Client: Which surface of the target does this nanobody cover?

Consultant: It covers part of the N-terminal helix of a bacterial Roadblock/LAMTOR2 domain-containing protein, along with neighboring loops and strand residues. All structures here are computed, so every effect on binding is a prediction rather than a measurement.

Client: The target sequence is: MEEVLRKLDKEMGVTGSAIVSKDGLIIASALDQDEESIAGMAASVFQNASTTSGIMAIGTIGMITLEGDKGKAFMIDLPDAFLVVLTNSEVNLGRLRIEIRKAANQLRTQM

The starting nanobody is: DVQLVESGGGLVQPGGSLRLSCAASESIASINRLAWYRQGPGEQRELVAVINSYGDTNYADSVKGRFTISRDNAKNMVYLLMSNLRPEDTAVYYCNRQPPGPWGQGTQVTVSS

Structure prediction before any mutation:
């Protein structure tokens, strides 16, 4: 797991990453600050979105993206967990989406 | 907050070299991502180079092959070696963590013929 986070850490615009259980506990982290708060809040966001997706008839949530004025957050569904990736505002989205897909696929083989 | 003080800027001819230094007020060993940013005249501040705690580096396309970031955790220093400088590299250069904390004053690099 840590190897996958290190690969993400090499991306120019990635500012942090973590693997979090569905109840908000850190499984692995490459975050510098506020690890537990980020994990808990991200788990809450994903849980609320997953509850809502069935009502909206959009199926199972695979990924949530938050776009802020200072950066972006990506939360990707995994078995019994999710992957959090934090980025700056200038990240190359095309390249980033490729690297996130690679990371998620690799993590799914390890779980 | 760690304080970061930039130095080593100056006036240089195109094709020249400079080494920028960044002195930290406290240990940088626990800081994963350290970076150099720059802001040219009338431009937004942009990320130029990043180095993580493993020593992995990455660069903006505009400086790849010309700039080298390094860190010395024992001396609490971050460096930017700039080679083959171009007029478009003229900017105020800042070091910071990624994501950034408080900005220092920066160091001016001017590349002019």
């Amino acid at each position: 797991m840590e190897e996958v986070l290190r690969k993400l850490d090499k991306e120019m615009g990635v500012t942090g990453s973590a693997i979090v259980s569905k109840d908000g506990l850190i499984i692995a982290s490459a975050l510098d600050q506020d690890e537990e708060s980020i994990a808990g809040m991200a788990a809450s966001v994903f849980q609320n979105a997953s509850t809502t997706s069935g009502i909206m008839a959009i199926g199972t949530i695979g990924m949530i993206t938050l776009e802020g004025d200072k950066g972006k957050a990506f939360m990707i569904d995994l078995p019994d967990a999710f992957l959090v990736v934090l980025t700056n505002s200038e990240v190359n989205l095309g390249r980033l989406r490729i690297e996130i897909r690679k990371a998620a696929n690799q993590l799914r083989t390890q779980m | 907050d760690v304080q970061l003080v930039e130095s080593g800027g100056g006036l240089v001819q195109p094709g020249g070299s400079l080494r920028l230094s960044c002195a930290a007020s406290e240990s940088i060993a626990s800081i994963n991502r350290l970076a150099w940013y720059r802001q040219g005249p009338g431009e937004q501040r942009e990320l130029v180079a990043v180095i993580n705690s493993y020593g992995d580096t990455n660069y903006a396309d505009s400086v790849k092959g010309r700039f080298t970031i390094s860190r010395d955790n024992a001396k609490n220093m971050v460096y930017l070696l700039m080679s083959n400088l171009r007029p478009e590299d003229t900017a105020v250069y800042y070091c910071n963590r990624q994501p950034p904390g408080p900005w220092g004053q920066g160091t001016q690099v001017t590349v002019s013929s």

How do we compare variants?

Consultant: Each is built on and compared with the reference, the best design so far. Numbering is sequential along each chain, without an antibody scheme. Residues belong to the binder unless assigned to the target.

Client: Arg33 in CDR1 forms a salt bridge with target Asp9 and hydrogen-bonds to the backbone of target Val14 and Thr15. What does Arg33Asn do?

Consultant: Predicted affinity falls, and no reliable pose emerges. Short, neutral asparagine probably cannot bridge the carboxylate and the backbone.

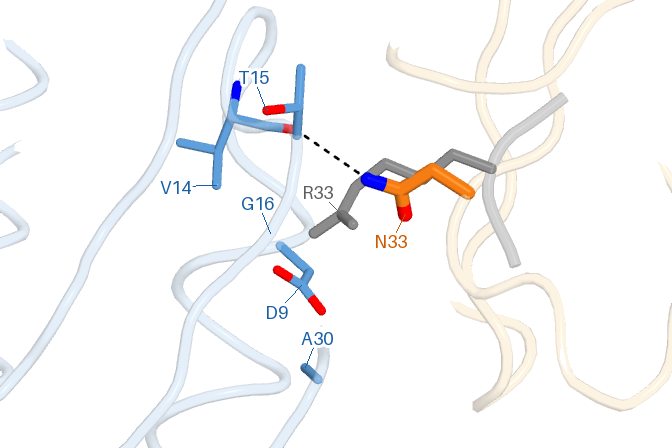
Arg33Asn near target Asp9, Val14 and Thr15, with the old side chain gray, the new one orange and target residues blue. Here and below, any dashes link polar atoms that lie close in one sampled model; the text goes by what most predictions agree on, which may be fewer bonds.

Client: What about Ala29Ser, Tyr54Gly and Gln98Ile? Ala29 has no steady contact, Tyr54 rests against target Arg6, and Gln98 touches target Thr15 and hydrogen-bonds to the target's Met12 backbone.

Consultant: This variant is inferior by the score, with an uncertain placement. Losing the aromatic ring may cost packing, but the replacements cannot be separated.

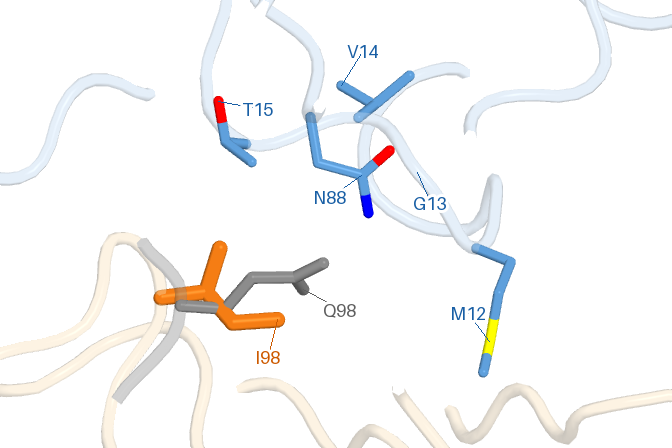
Gln98Ile, laid onto the reference pose, near target Met12 and Thr15.

Client: Ser30 grazes target Asp32, and Tyr59 grazes target Met12. Suppose Ser30His and Tyr59Leu accompany Tyr54Gln, at the contact with target Arg6?

Consultant: They are expected to hurt. The binding geometry is unresolved; the missing ring at 54 is again only a suspect.

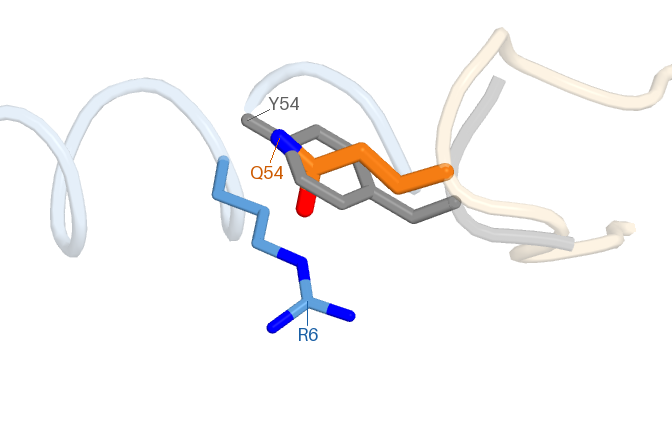
Tyr54Gln beside target Arg6.

Client: And Ser30Asn, Asn52Phe and Arg97Gly? Asn52 hydrogen-bonds to target Asp9, Ser30 brushes target Asp32, and Arg97 brushes target Asp32 and Gln33.

Consultant: The combination is computed to be unfavorable and yields no dependable pose. Phenylalanine cannot replace that hydrogen bond, which may contribute.

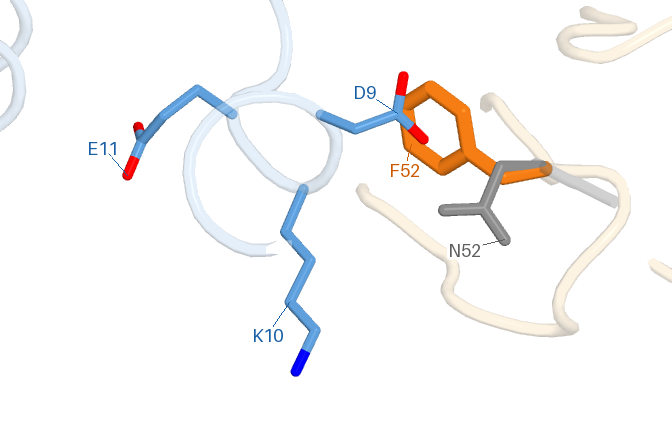
Asn52Phe, laid onto the reference pose, near target Asp9 and Lys10.

Client: Arg33Glu and Asn52Leu alter partners of target Asp9. How do they fare with Arg97Gly, at the faint contact with target Asp32 and Gln33?

Consultant: They are predicted to destabilize the complex, leaving its arrangement unclear. Plausibly, an acid and a hydrocarbon make poor neighbors for the target's carboxylate.

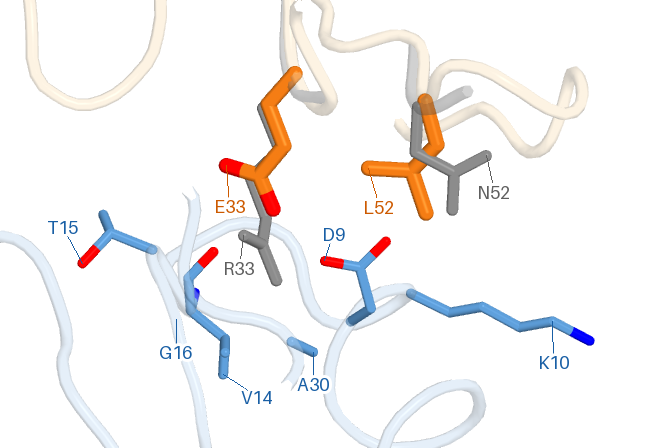
Arg33Glu and Asn52Leu, laid onto the reference pose, near target Asp9 and Thr15.

Client: In CDR2, Asp56 pairs with target Arg6, Asn58 hydrogen-bonds to the target's Lys10 backbone, and Tyr59 skims target Met12. What of Asp56Tyr, Asn58Thr and Tyr59Phe?

Consultant: Predicted affinity falls. The new contacts are unknown, though tyrosine cannot keep the salt bridge and threonine may not reach the backbone.

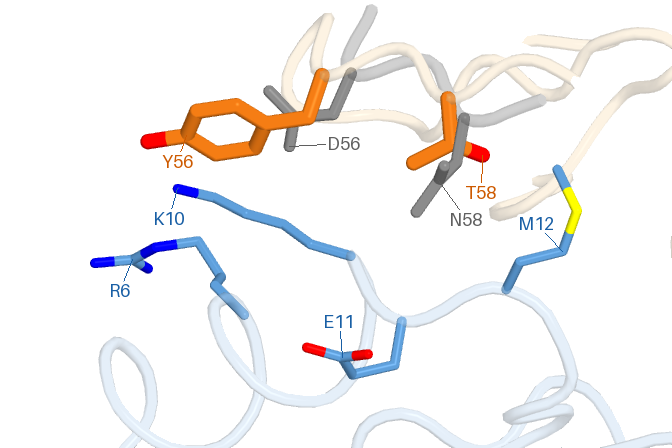
Asn58Thr and Asp56Tyr near target Arg6, Lys10 and Met12.

Client: What if Asp56Trp alone replaces that aspartate, which lies against target Lys10 while pairing with target Arg6?

Consultant: It is expected to hurt, and the binder finds no convincing position. These basic neighbors seem to prefer a small acid to a bulky ring.

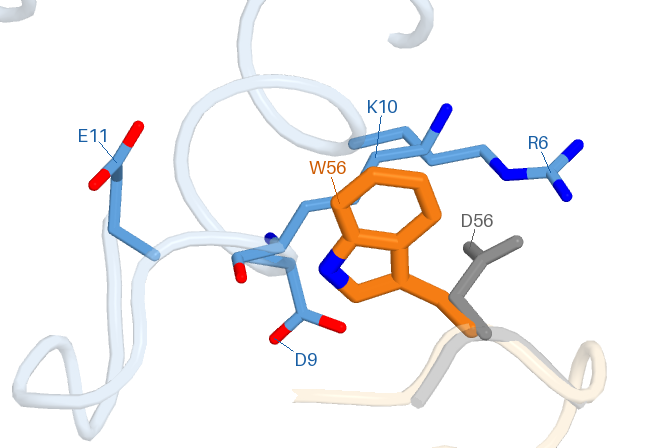
Asp56Trp, laid onto the reference pose, near target Arg6 and Lys10.

Client: Consider Ser30Val, Tyr54Trp and Gln98Leu. Ser30 grazes target Asp32, Tyr54 meets target Arg6, and Gln98 contacts target Met12 and Thr15.

Consultant: This variant is superior by the score and becomes the reference. Trp54 hydrogen-bonds to target Glu2 and spreads across target Glu2, Arg6, Asp9 and Ala30. Leu98 keeps the packing against target Thr15 without glutamine's hydrogen bond, while Val30 remains marginal.

Elsewhere, Arg33 trades its backbone bond with target Val14 for one with target Ala30, Asp56 adds packing against target Arg6, and Asn32 loses its bond to target Asp9. The indole, with its broad face and NH donor, is a plausible source of the gain, but no variant isolates it.

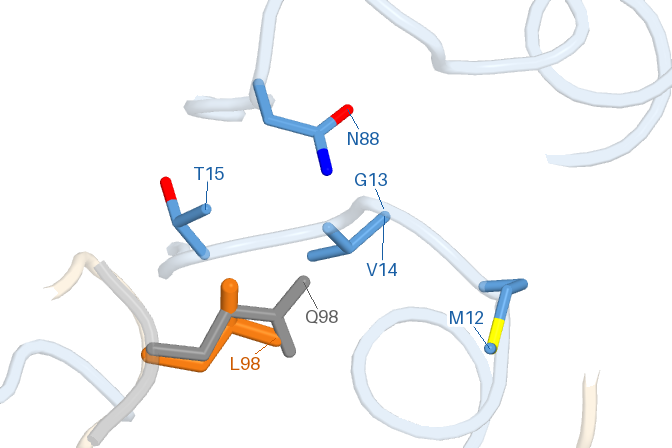
Gln98Leu near target Met12, Thr15 and Asn88.

Client: Arg33 now links target Asp9 with the backbone of target Thr15 and Ala30. What follows from Arg33Glu?

Consultant: Predicted affinity falls sharply, with no trustworthy pose. Glutamate probably repels target Asp9 and cannot donate hydrogen bonds to backbone carbonyls.

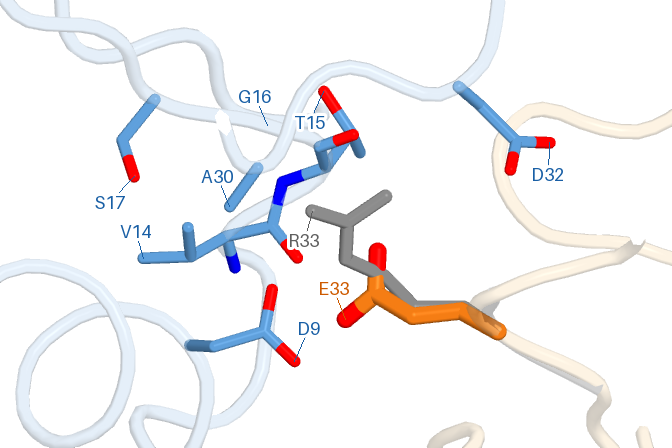
Arg33Glu, laid onto the reference pose, near target Asp9, Thr15 and Ala30.

Client: And Arg33Gln, at those same contacts?

Consultant: It is computed to be strongly unfavorable, and the placement is again unsettled. Avoiding repulsion is apparently insufficient; the site seems to need arginine's charge, reach or both.

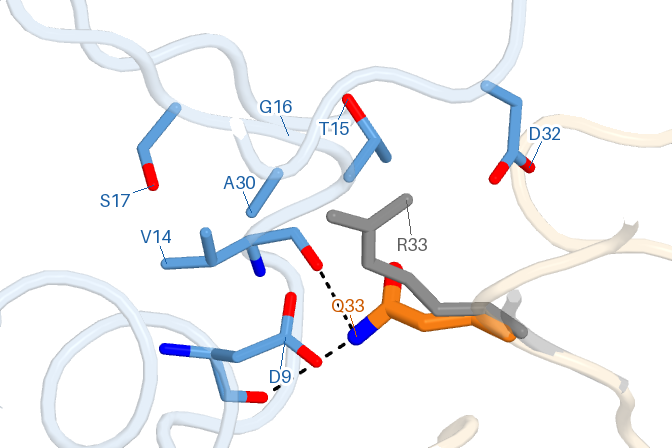
Arg33Gln near target Asp9, Thr15 and Ala30.

Client: Asn32 has a backbone hydrogen bond with target Asp32, and Pro99 sits against target Thr15. What about Asn32Thr and Pro99Asp, plus Arg33His at the bridge to target Asp9?

Consultant: The variant is far inferior by the score, and its contacts cannot be assigned. Short, mostly neutral histidine probably substitutes poorly for arginine, though the other replacements may matter too.

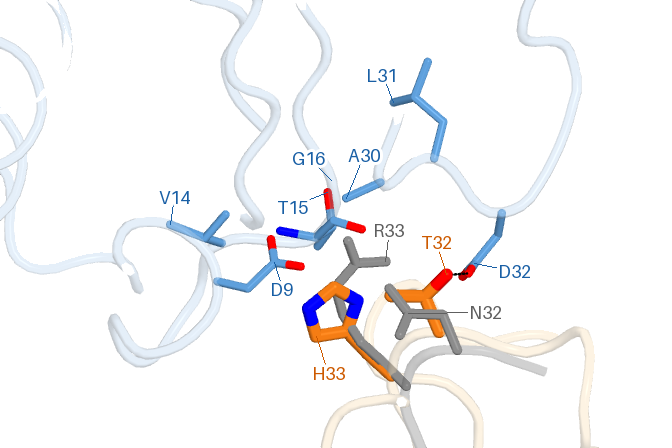
Arg33His and Asn32Thr near target Asp9, Thr15 and Asp32.

Client: Take Ile31Val, Arg33Lys and Asp56Trp. Ile31 just reaches target Asp32, while Arg33 and Asp56 pair with target Asp9 and Arg6, respectively.

Consultant: They are expected to hurt badly, and no clear pose results. Lysine keeps the charge without arginine's flat array of donors, but it cannot take sole blame, since Asp56Trp is unfavorable alone in the starting design.

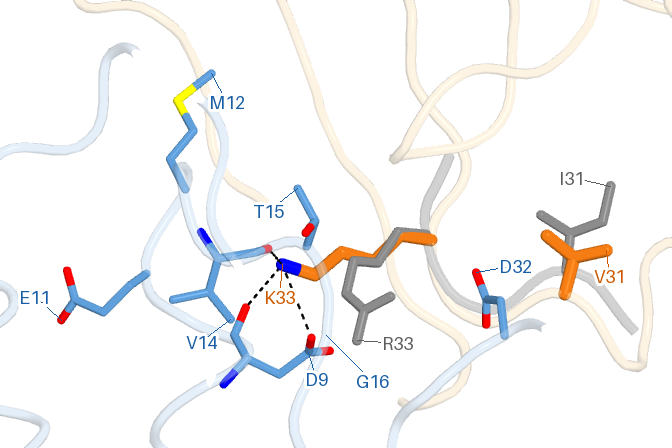
Arg33Lys and Ile31Val near target Asp9, Thr15 and Asp32.

Client: Val50 in CDR2 makes only glancing contact with target Met12. What does Val50Gln do?

Consultant: Predicted affinity rises, so Gln50 joins the reference. It lies against target Met12 and hydrogen-bonds to the backbone of target Glu11 and Gly13. The longer side chain apparently brings its amide within reach of the loop's exposed peptide groups.

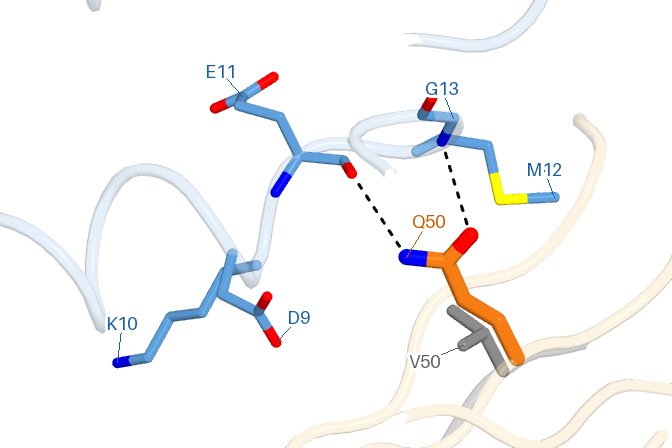
Val50Gln near target Glu11, Met12 and Gly13.

Client: How about Asn32Arg, where asparagine has that backbone bond with target Asp32?

Consultant: It is predicted to stabilize the complex and is carried forward. Arg32 keeps that bond, leans on target Ala30 and hydrogen-bonds to the backbone of target Ser29 and Leu31. Its length likely gives access to carbonyls beyond asparagine's reach.

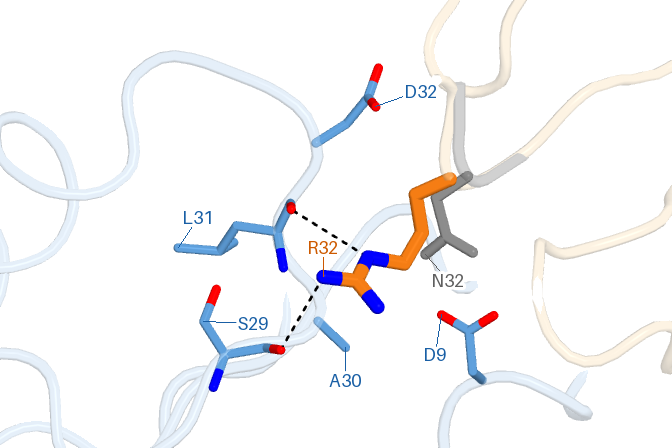
Asn32Arg near target Ser29, Ala30, Leu31 and Asp32.

Client: Suppose Arg32Asn reverses that replacement, alongside Ile31Pro at the light contact with target Asp32 and Arg33Gly at the bridge to target Asp9?

Consultant: Predicted affinity falls steeply, without a credible pose. Removing both arginines probably strips CDR1 of its main attachments, and proline may distort the loop.

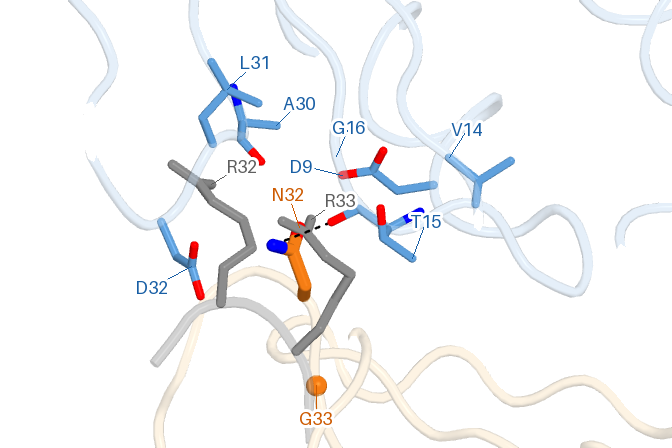
Arg32Asn and Arg33Gly near target Asp9, Ala30 and Asp32.

Client: Gln50 bonds to the backbone of target Glu11 and Gly13. What happens with Gln50Glu?

Consultant: It is computed to be highly unfavorable, and the interface is undefined. With shape nearly unchanged, the likely cause is exchanging a hydrogen-bond donor for a negative charge near carbonyls and acidic residues.

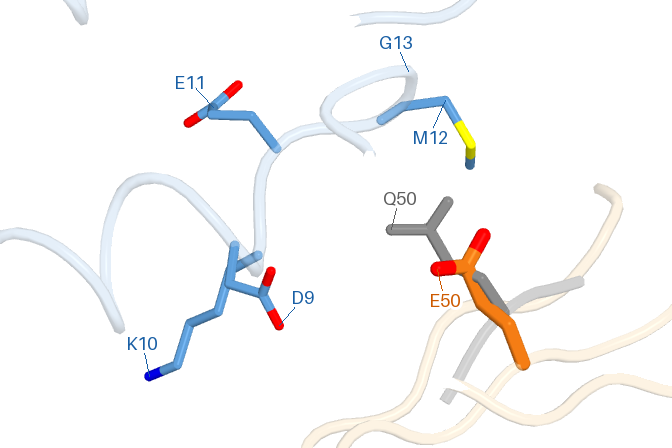
Gln50Glu near target Asp9, Glu11 and Gly13.

Client: What about Arg32Pro, Arg97Ile and Leu98Phe? Arg32 holds the target's backbone around Ala30, Arg97 now forms a salt bridge with target Asp32 and touches target Gln33, and Leu98 meets target Thr15.

Consultant: They are predicted to destabilize the complex greatly. No firm pose is available, but proline lacks arginine's donors and isoleucine its charge, so either could contribute. Phenylalanine's share is unknown.

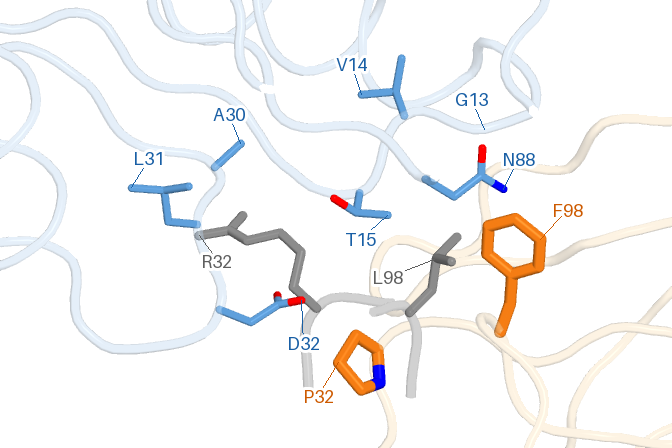
Arg32Pro and Leu98Phe near target Thr15, Ala30 and Asp32.

Client: And Gln50Asn, Trp54Gly and Leu98Pro? The old residues contact the target's Met12 loop, helix and Thr15, respectively.

Consultant: This variant is far inferior by the score and cannot be placed reliably. A shorter amide, a missing ring and a constrained CDR3 could each weaken the interface.

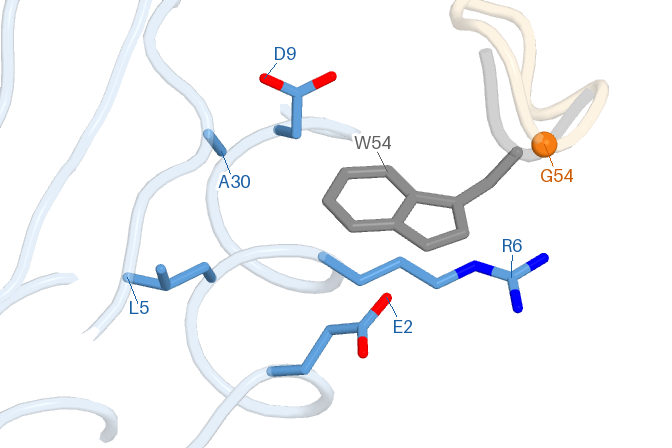
Trp54Gly, laid onto the reference pose, near target Glu2, Arg6, Asp9 and Ala30.

Client: Leu98 rests against target Thr15. What does Leu98Thr do alone?

Consultant: It is expected to hurt, so leucine stays. Thr98 still touches target Thr15, so the contacts do not explain the loss.

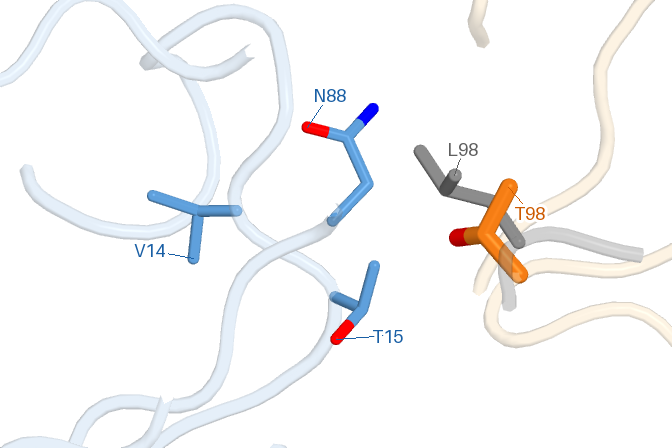
Leu98Thr near target Val14, Thr15 and Asn88.

Client: Which design is best overall?

Consultant: The reference carrying Ser30Val, Asn32Arg, Val50Gln, Tyr54Trp and Gln98Leu. It is far superior to the start by the score, and its interface is predicted with confidence.

Its sequence is: DVQLVESGGGLVQPGGSLRLSCAASESIAVIRRLAWYRQGPGEQRELVAQINSWGDTNYADSVKGRFTISRDNAKNMVYLLMSNLRPEDTAVYYCNRLPPGPWGQGTQVTVSS

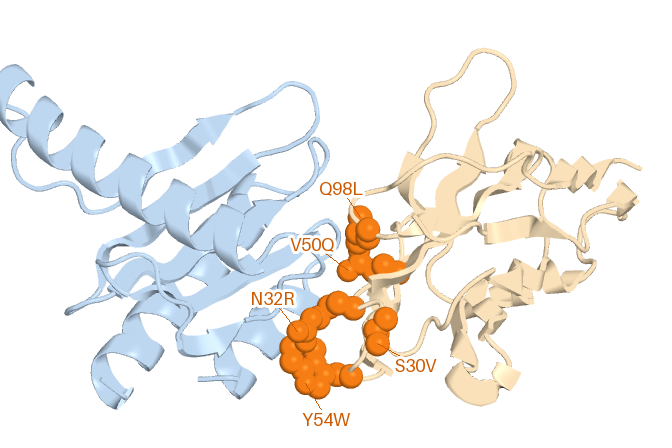
The whole final complex, with the target pale blue, the binder pale orange and side chains that differ from the start as orange spheres.

Client: What does this target want from a binder?

Consultant: The predictions favor long hydrogen-bond donors that reach its exposed backbone. Arg33 does this while pairing with target Asp9, Arg32 engages target Ser29 and Leu31, and neutral Gln50 engages target Glu11 and Gly13. Single replacements support each choice.

Along the helix, they favor a small acid at 56 opposite target Arg6. A broad aromatic at 54 and Asn52 beside target Asp9 also look suitable, although that evidence comes from combined replacements. Leucine is preferred to threonine at 98, where it joins Pro99 against target Thr15. Leu47 and Asn58 against target Met12, and Arg97 paired with target Asp32, complete the modeled interface.

The predictions argue against replacing Arg33, putting an acid at 33 or 50, or putting a bulky ring at 56, and more tentatively against giving up the ring at 54.